Researcher: This site poses a mixed chemical problem: exposed greasy and aromatic side chains lie among charged ones, so a binder must cover the former without stranding the latter away from water. The target is a CMP/dCMP-type deaminase domain-containing protein, and the binder is an 82-residue minibinder with three helices.

The target sequence is MGEPKPERIPLEEVYMRMAEELAKRSTCARLQVGSVVTTRDLTQVLGIGYNGNARGLPNSCDGPDPGRCGCLHSETNALIKAGAQEPNKTMFITASPCVMCAKMIINCNVGRVYYRAAYRDVSGLRTLAAGGVETILYDRWGSLWR

The starting binder is SKEKYRKEFKKFFKEMRKEHNEFIKEILEKPDTPENLKELEKKLDKMLDKQDKEFEKLMKGFLKENPDENLEDFLFSVKREQ

Structure prediction before any mutation:
């Protein structure tokens, strides 16, 4: 056999790993999520985010109840940076989005969402599909053996 | 042999994508009720558990028969051919 050469890692994997690293910055006790938004052709990063409180506020949840944590979701933080103008964007999220974030994704002209971990609430996936956003459950096994 | 597992992983990834696409179609077709959403959540959990178990079986078999190979590089090569 010839000398081994490393396989070129797909850009989708690079961006999903970036989202995973961003998620590690989250201090949310319930779920750490990261997001990366790119152009459709994957050549430019348009925004990044992880879930957390607003800038300058404490790095902790504002309340104890689920859904009342007060932290901004990673999707929201990434989409704020990416804006709505670039058409047909691609987005990488370490978990499937909730309904509210799915609506923001639609309104920010995202055409394709890669997600790695299933968030058990399927309402966000339904919302994305109803809005014409393609969803791809990305190869989640890469992180299991690394 | 690596060629046996290349076929097996190609088949696995193809079926996984098909199952996900069919699940997304089902989500759109069912009425948006709390009962249907809970049922669909259970379906997704079962689908993912099945896929995780099947992947683990393939991964363990591959590594046992090909102990010097890098699974990640092998899987990237499998996906590139699709």
């Amino acid at each position: 056999m010839g000398e081994p050469k490393p396989e070129r890692i797909p850009l989708e994997e690079v961006y999903m790993r970036m989202a995973e690293e961003l998620a590690k910055r989250s201090t949310c006790a319930r779920l750490q999520v990261g997001s990366v938004v790119t152009t459709r052709d994957l050549t430019q990063v348009l925004g990044i985010g992880y879930n957390g409180n607003a800038r300058g506020l404490p790095n902790s949840c504002d309340g104890p109840d689920p859904g009342r944590c007060g932290c901004l979701h990673s999707e929201t933080n990434a989409l704020i940076k990416a804006g709505a103008q670039e058409p047909n964007k691609t987005m990488f999220i370490t978990a499937s989005p909730c309904v509210m974030c799915a609506k923001m994704i639609i309104n920010c002209n995202v055409g394709r969402v890669y997600y790695r971990a299933a968030y058990r609430d399927v309402s966000g996936l339904r919302t994305l599909a109803a809005g014409g956003v393609e969803t791809i459950l990305y190869d989640r096994w890469g992180s299991l053996w690394r | 042999s690596k060629e046996k597992y290349r076929k097996e992983f190609k088949k696995f990834f193809k079926e996984m994508r098909k199952e996900h696409n069919e699940f997304i179609k089902e989500i759109l077709e069912k009425p948006d009720t709390p009962e249907n959403l809970k049922e669909l959540e259970k379906k997704l959990d079962k689908m993912l558990d099945k896929q995780d178990k099947e992947f683990e079986k393939l991964m363990k078999g591959f590594l046992k028969e090909n102990p010097d190979e890098n699974l990640e590089d092998f899987l990237f090569s499998v996906k590139r051919e699709q």

Modeller: Every structure and binding outcome here is a prediction from modelled complexes, not a measurement. Changes are always to the binder, and each round is compared with the template, the best design so far.

Researcher: Is binding impaired by D52V/R80S?

Modeller: Yes, severely, in the prediction. On helix 2, D52 forms a salt bridge with target R140 and a hydrogen bond with target W141. On helix 3, R80 pairs with target E7 and bonds to the backbone of target R8. The variant has no reliable pose, plausibly because neither valine nor serine can replace those charges.

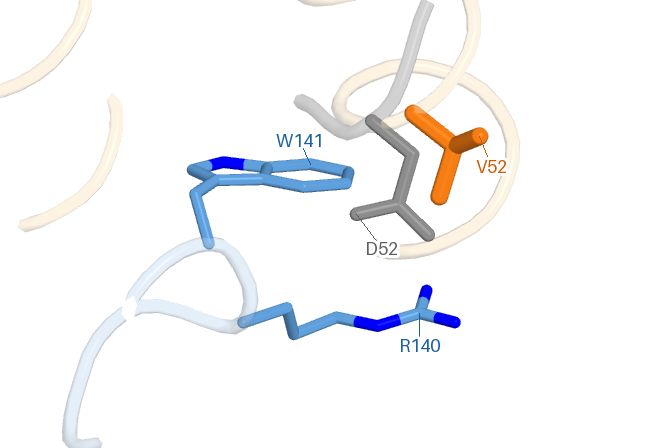
D52V beside target R140 and W141, with the old side chain gray, the new one orange and target residues blue. In every panel, a dashed line is a polar contact in that particular model; the text follows the consensus of the predictions, so the two can differ.

Researcher: What does D45W/F76Y do to affinity for the target?

Modeller: Nothing meaningful; predicted affinity holds steady, and the template stays. On helix 2, W45 rests against target R120 instead of forming a salt bridge. On helix 3, Y76 keeps the packing on target I9, P10 and E13 and adds a hydrogen bond to target R17. Gains and losses may cancel.

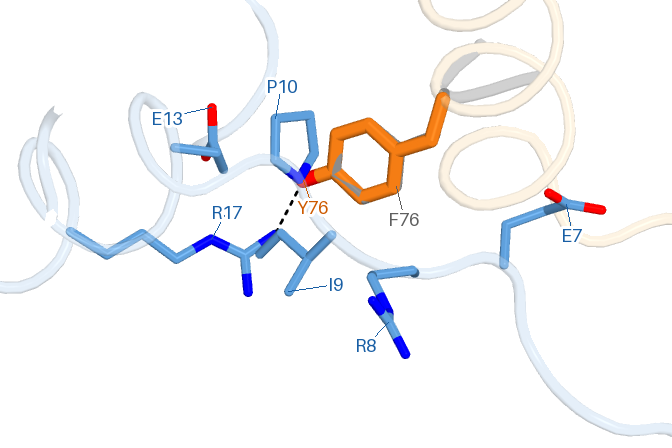
F76Y with target I9, P10, E13 and R17.

Researcher: After I24D/L48V/S77T, does the binder bind more or less avidly?

Modeller: Far less avidly, the prediction suggests. In the template, I24 on helix 1 grazes target L125, A129 and T135, L48 packs against and backbone-bonds to target R140, and S77 meets target E7. A charge near greasy residues, or beta-branched side chains within helices, could be costly, but the variant's placement is too uncertain to say.

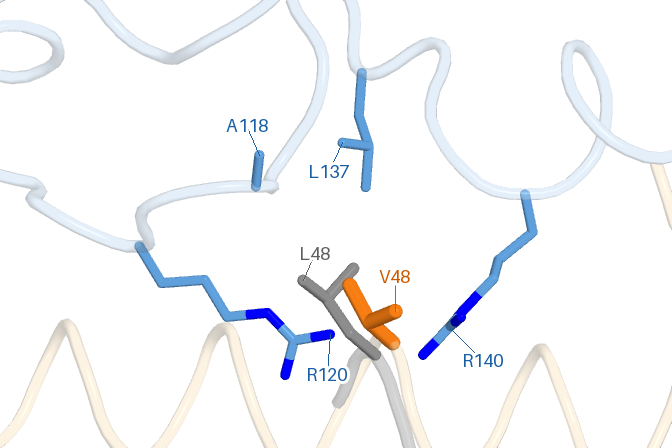
L48V with target A118, R120, L137 and R140.

Researcher: Is binding impaired by L71M?

Modeller: No, it's predicted to be preserved. Leucine and methionine at this helix 3 position both lie against target W145, so either flexible hydrocarbon or thioether seems adequate. With no clear gain, L71 stays.

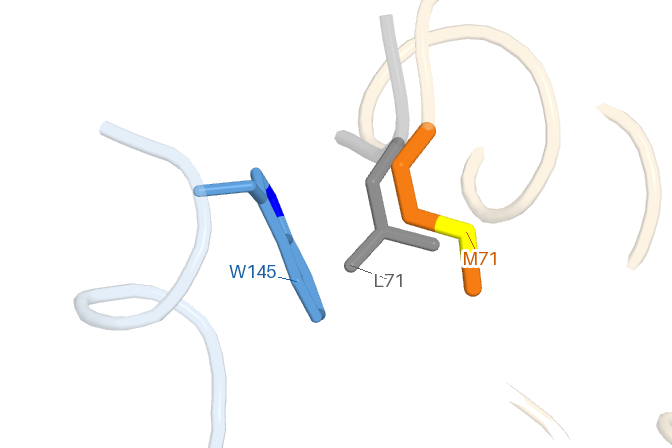
L71M beside target W145.

Researcher: What does K30R/F76L/K79L do to affinity?

Modeller: Lowers it, as modelled. Loop residue K30 only brushes target R126, F76 covers target I9, P10 and E13, and K79 on helix 3 pairs with target D139. Losing that salt bridge is a possible cause, though no dependable pose emerges and the changes can't be separated.

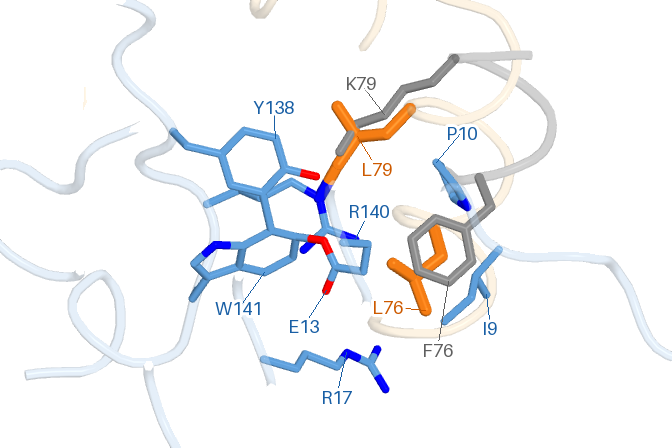
F76L/K79L with target I9, P10, E13 and Y138.

Researcher: After E41L/K79H/R80W, is binding more or less avid?

Modeller: Much less, by prediction, with no settled pose. E41 on helix 2 originally touches target V122, while K79 and R80 pair with target D139 and E7. Mostly neutral histidine and bulky tryptophan are probably poor partners for those acids.

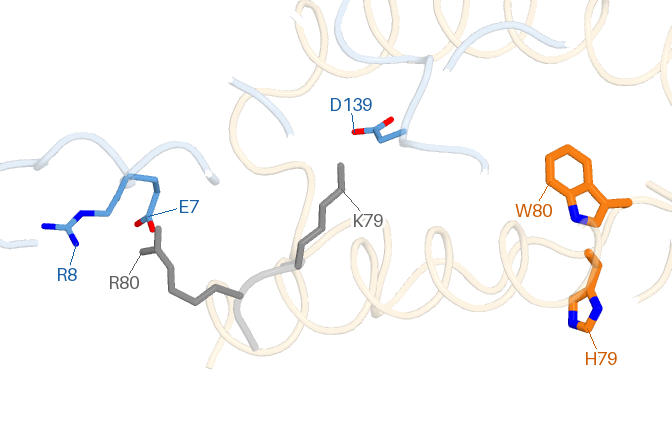
R80W/K79H laid onto the template's pose, with target E7, R8 and D139.

Researcher: Is binding impaired by H20F/L28F/L48F?

Modeller: Yes, predicted binding is greatly impaired. H20 on helix 1 hydrogen-bonds to target Y115 and nestles against target strand residues T135, I136 and L137. L28 covers target A129 and A130, and L48 meets target R140. Phenylalanine lacks histidine's polar nitrogens, and the larger rings may crowd the interface, although there is no trustworthy pose to confirm it.

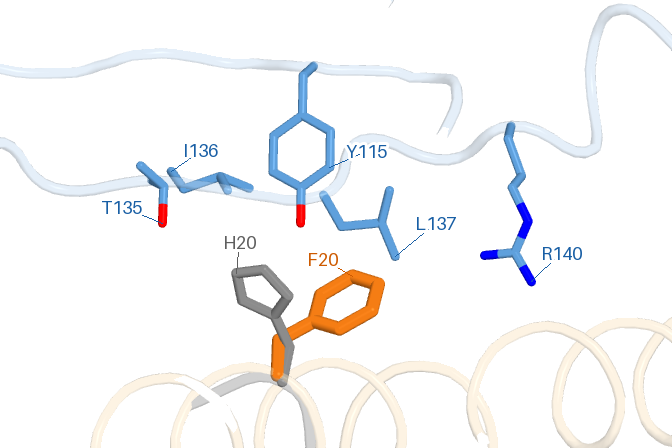
H20F laid onto the template's pose, with target Y115, T135, I136 and L137.

Researcher: What does L37D do to affinity?

Modeller: Raises it, in the prediction, so D37 enters the template. L37 on helix 2 hardly reaches target V122 and S123. Aspartate sits against target V122 and forms a salt bridge with target R126, which likely puts an underused position to work. Nearby, binder L40 gains contact with target V122, while binder I27 loses its backbone hydrogen bond to target R126.

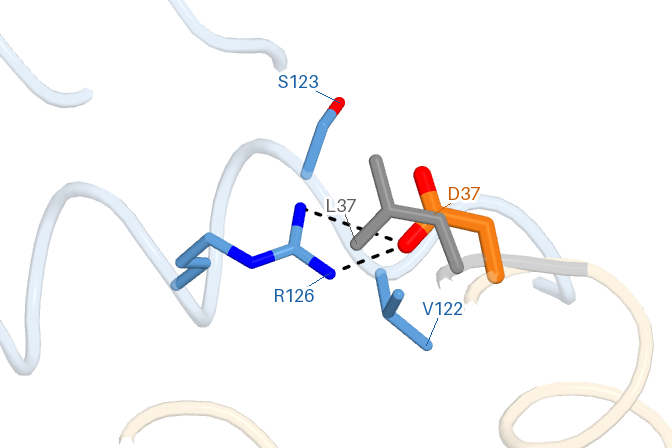
L37D with target V122, S123 and R126.

Researcher: After L40E, does the binder hold on more or less avidly?

Modeller: Less avidly, it seems from the model, so L40 stays. Both side chains reach from helix 2 to target V122, but a carboxylate is presumably a poorer neighbour for valine. Unlike D37, E40 gains no salt bridge in return.

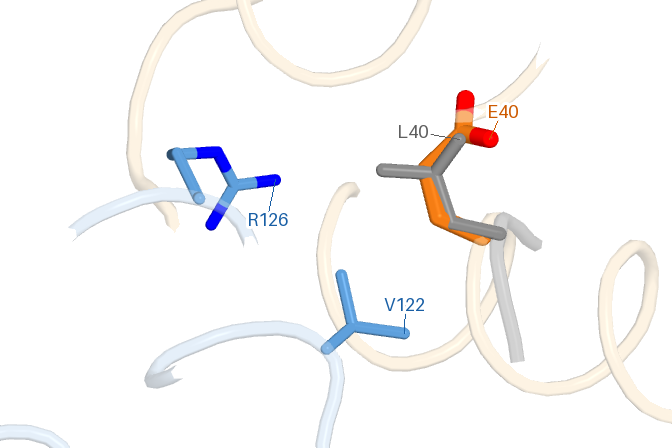
L40E with target V122 and R126.

Researcher: Is binding impaired by L44W/K79N/R80H?

Modeller: Yes, heavily, as computed, and the binder can't be placed with confidence. L44 on helix 2 just skims target A118, while K79 and R80 pair with target D139 and E7. Removing these positive charges is again suspect, though tryptophan's bulk could also contribute.

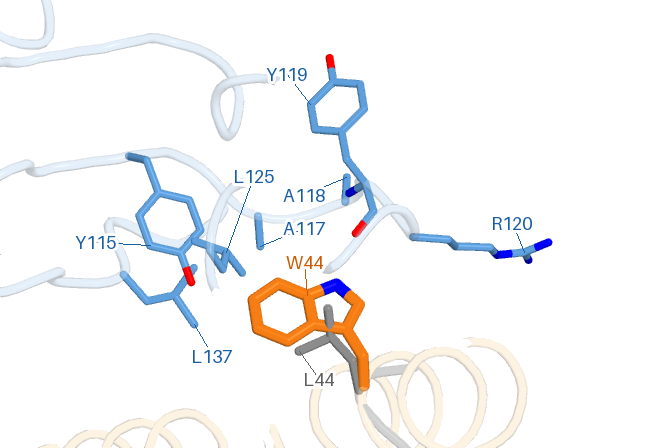
L44W with target Y115, A117, A118, R120 and L125.

Researcher: What does F23L/L28K/S77A do to affinity?

Modeller: Nothing meaningful is predicted, so the template stands. On helix 1, L23 loses phenylalanine's contact with target V122, and K28 keeps target A129 but not A130. On helix 3, A77 touches target E7 as serine does. These positions look tolerant, although new contacts, such as binder I24 with target L125, may compensate.

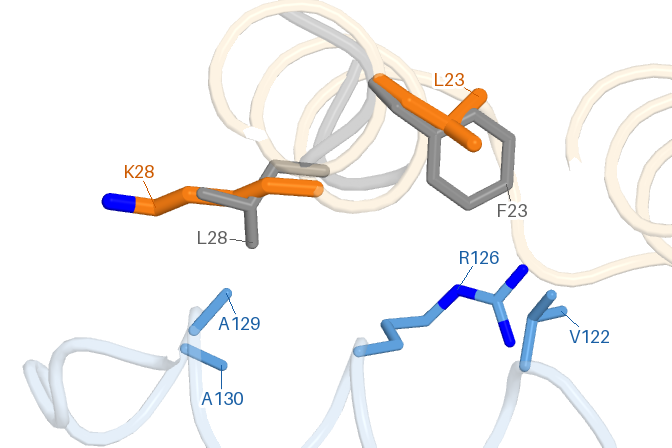
L28K/F23L with target V122, R126, A129 and A130.

Researcher: After L28A, is binding more or less avid?

Modeller: Apparently neither; modelled binding looks unchanged, and L28 stays. Alanine gives up the packing on target A129 and A130, while binder I24 meets target L125 and binder I27 regains its backbone bond to target R126. Leucine's contact therefore seems dispensable.

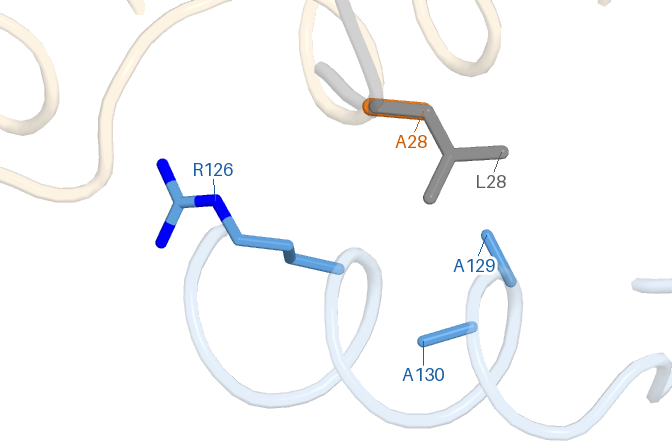
L28A with target R126, A129 and A130.

Researcher: Is binding impaired by E41L/K79R?

Modeller: Yes, the prediction has it impaired. In this template E41 lies near the like-charged target D121; leucine removes that repulsion and leans on target R120. R79 keeps lysine's salt bridge with target D139. Both look harmless, so the contacts don't explain the decline.

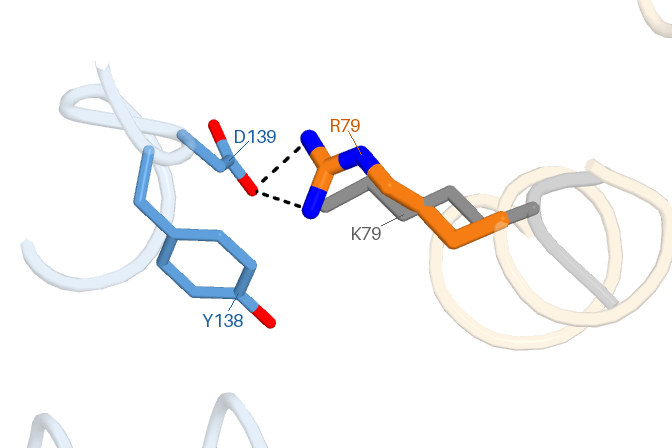
K79R with target Y138 and D139.

Researcher: What does F13Y/L75M do to affinity?

Modeller: Raises it, as modelled, and both changes join the template. F13 on helix 1 scarcely touches target D139 and W141, whereas tyrosine packs against that aspartate and hydrogen-bonds to it. M75 on helix 3 retains leucine's contact with target W145, and binder K79 gains a salt bridge with target E13. The new hydroxyl is an attractive explanation, but neither change is tested alone.

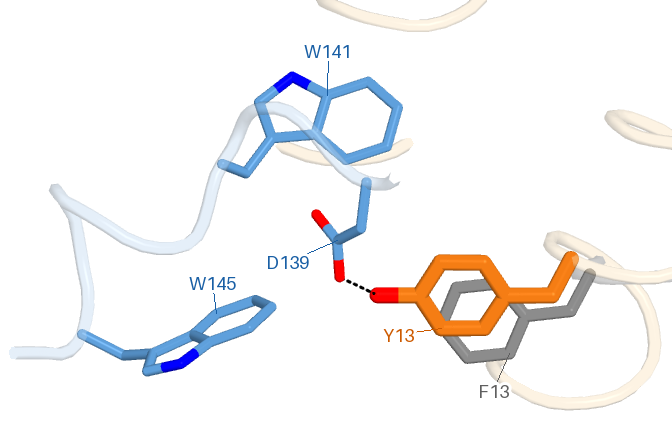
F13Y with target D139, W141 and W145.

Researcher: After D32F, does the binder bind more or less avidly?

Modeller: Less avidly, the prediction suggests. D32, in the loop after helix 1, forms a salt bridge with target R126. Phenylalanine still lies against that arginine but offers no charge, and binder H20 loses a hydrogen bond to the backbone of target T135. Packing alone appears a poor substitute, so D32 stays.

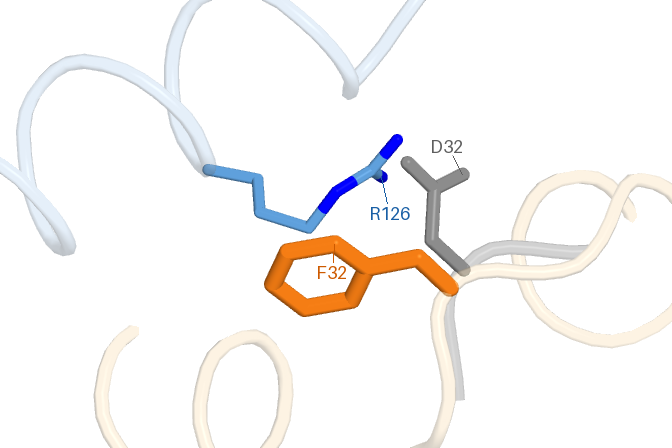
D32F beside target R126.

Researcher: Is binding impaired by L44F/D68K/F76L?

Modeller: Not at all; it's predicted to be enhanced, and all three are carried forward. L44 here rests on target R120, whereas F44 reaches target Y115, A117 and L125, a hydrophobic patch that should suit a ring. Loop position 68 makes no lasting contact either way. L76 keeps target I9 and trades target E7 and P10 for W145, while binder E72 gains a backbone-to-backbone hydrogen bond with that tryptophan. Better packing may be responsible, but the credit can't be divided.

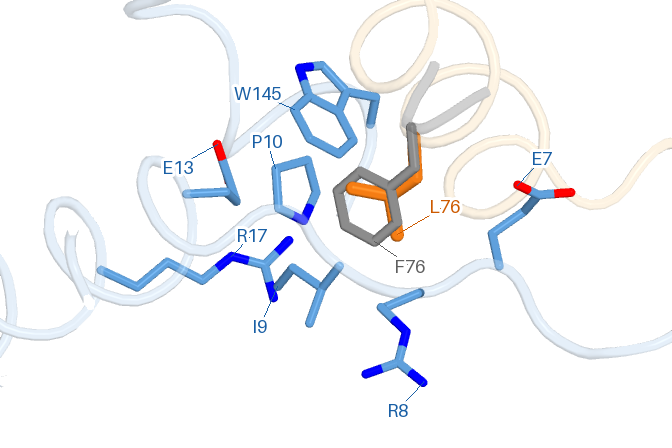
F76L with target E7, I9, P10 and W145.

Researcher: What does M59H/E72K do to affinity?

Modeller: Lowers it, by prediction. On helix 2, M59 only grazes target W145, and histidine picks up target L144. On helix 3, K72 still touches target W145 but loses glutamate's backbone bond there, its packing on target R146 and its salt bridge with target R17. Reversing the charge near arginines is the likelier cause.

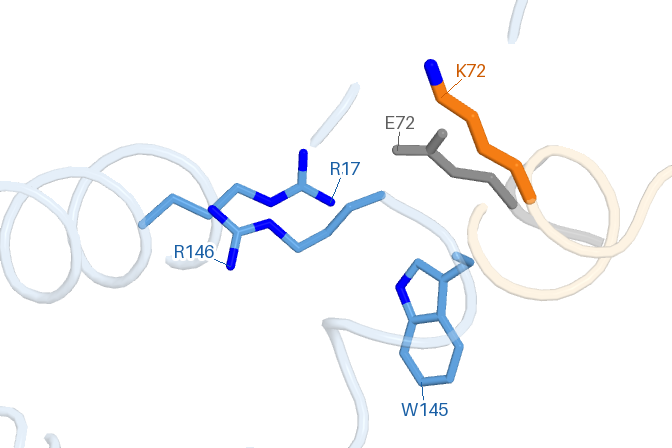
E72K with target R17, W145 and R146.

Researcher: After Y13R/H20F/M75V, is binding more or less avid?

Modeller: Far less in the model, and the pose shifts. R13 leaves target D139 for the backbone of target I80 and K81. F20 abandons target Y115 and the neighbouring strand for target M18, V45 and I48, and V75 moves from target W145 to I80. Both rounds containing H20F fare very poorly, suggesting that histidine helps locate the binder, though neither isolates it.

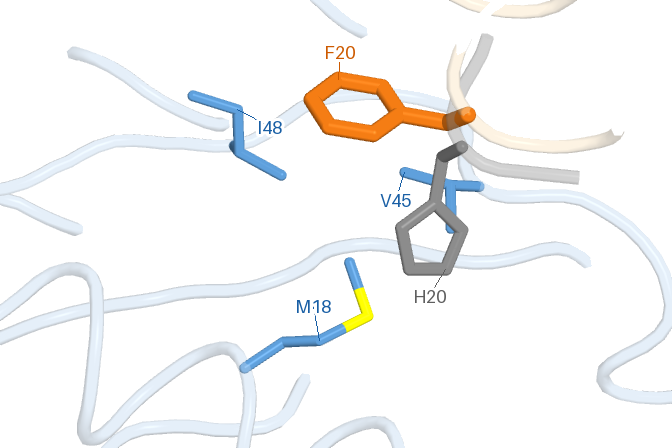
H20F with target M18, V45 and I48, the old binder laid onto the new pose.

Researcher: Is binding impaired by E22D?

Modeller: No, it's expected to be preserved, and the template stays. Neither acid at this helix 1 position keeps contact with the target, so shortening the side chain probably matters little.

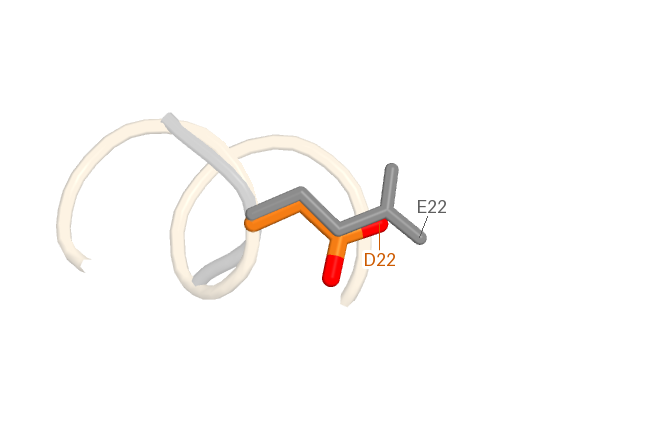
E22D, with no target residue close enough to draw.

Researcher: Which design is best overall?

Modeller: The one carrying F13Y/L37D/L44F/D68K/L75M/F76L. It is predicted to bind far better than the start, with a confidently modelled interface.

Its sequence is SKEKYRKEFKKFYKEMRKEHNEFIKEILEKPDTPENDKELEKKFDKMLDKQDKEFEKLMKGFLKENPKENLEDFMLSVKREQ

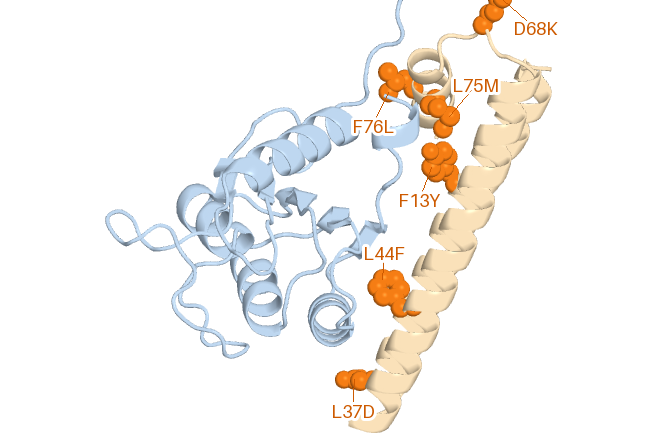
The whole final complex, with the target pale blue, the binder pale orange and side chains that differ from the start as orange spheres.

Researcher: What does this target want from a binder?

Modeller: The predictions favor hydrophobic packing bordered by matched charges. Binder F12, M16 and F55 cover target W141, and binder L71, M75 and L76 gather around target W145. Binder F44 supplies a ring beside target Y115, and binder L40 a nonpolar neighbour for target V122. The best design also has polar rings: H20 bonds to target Y115, and Y13 to target D139.

Acids at binder positions 32 and 37, facing target R126, have the clearest support, since single changes test each. Combined changes also favor keeping D52 for target R140, E72 for target R17, K79 for target D139 and R80 for target E7. Binder positions 22, 28 and 71 allow some latitude.

The predictions argue against removing or reversing those paired charges, placing an acid at binder position 40 and, less certainly, replacing H20 with a ring that cannot hydrogen-bond.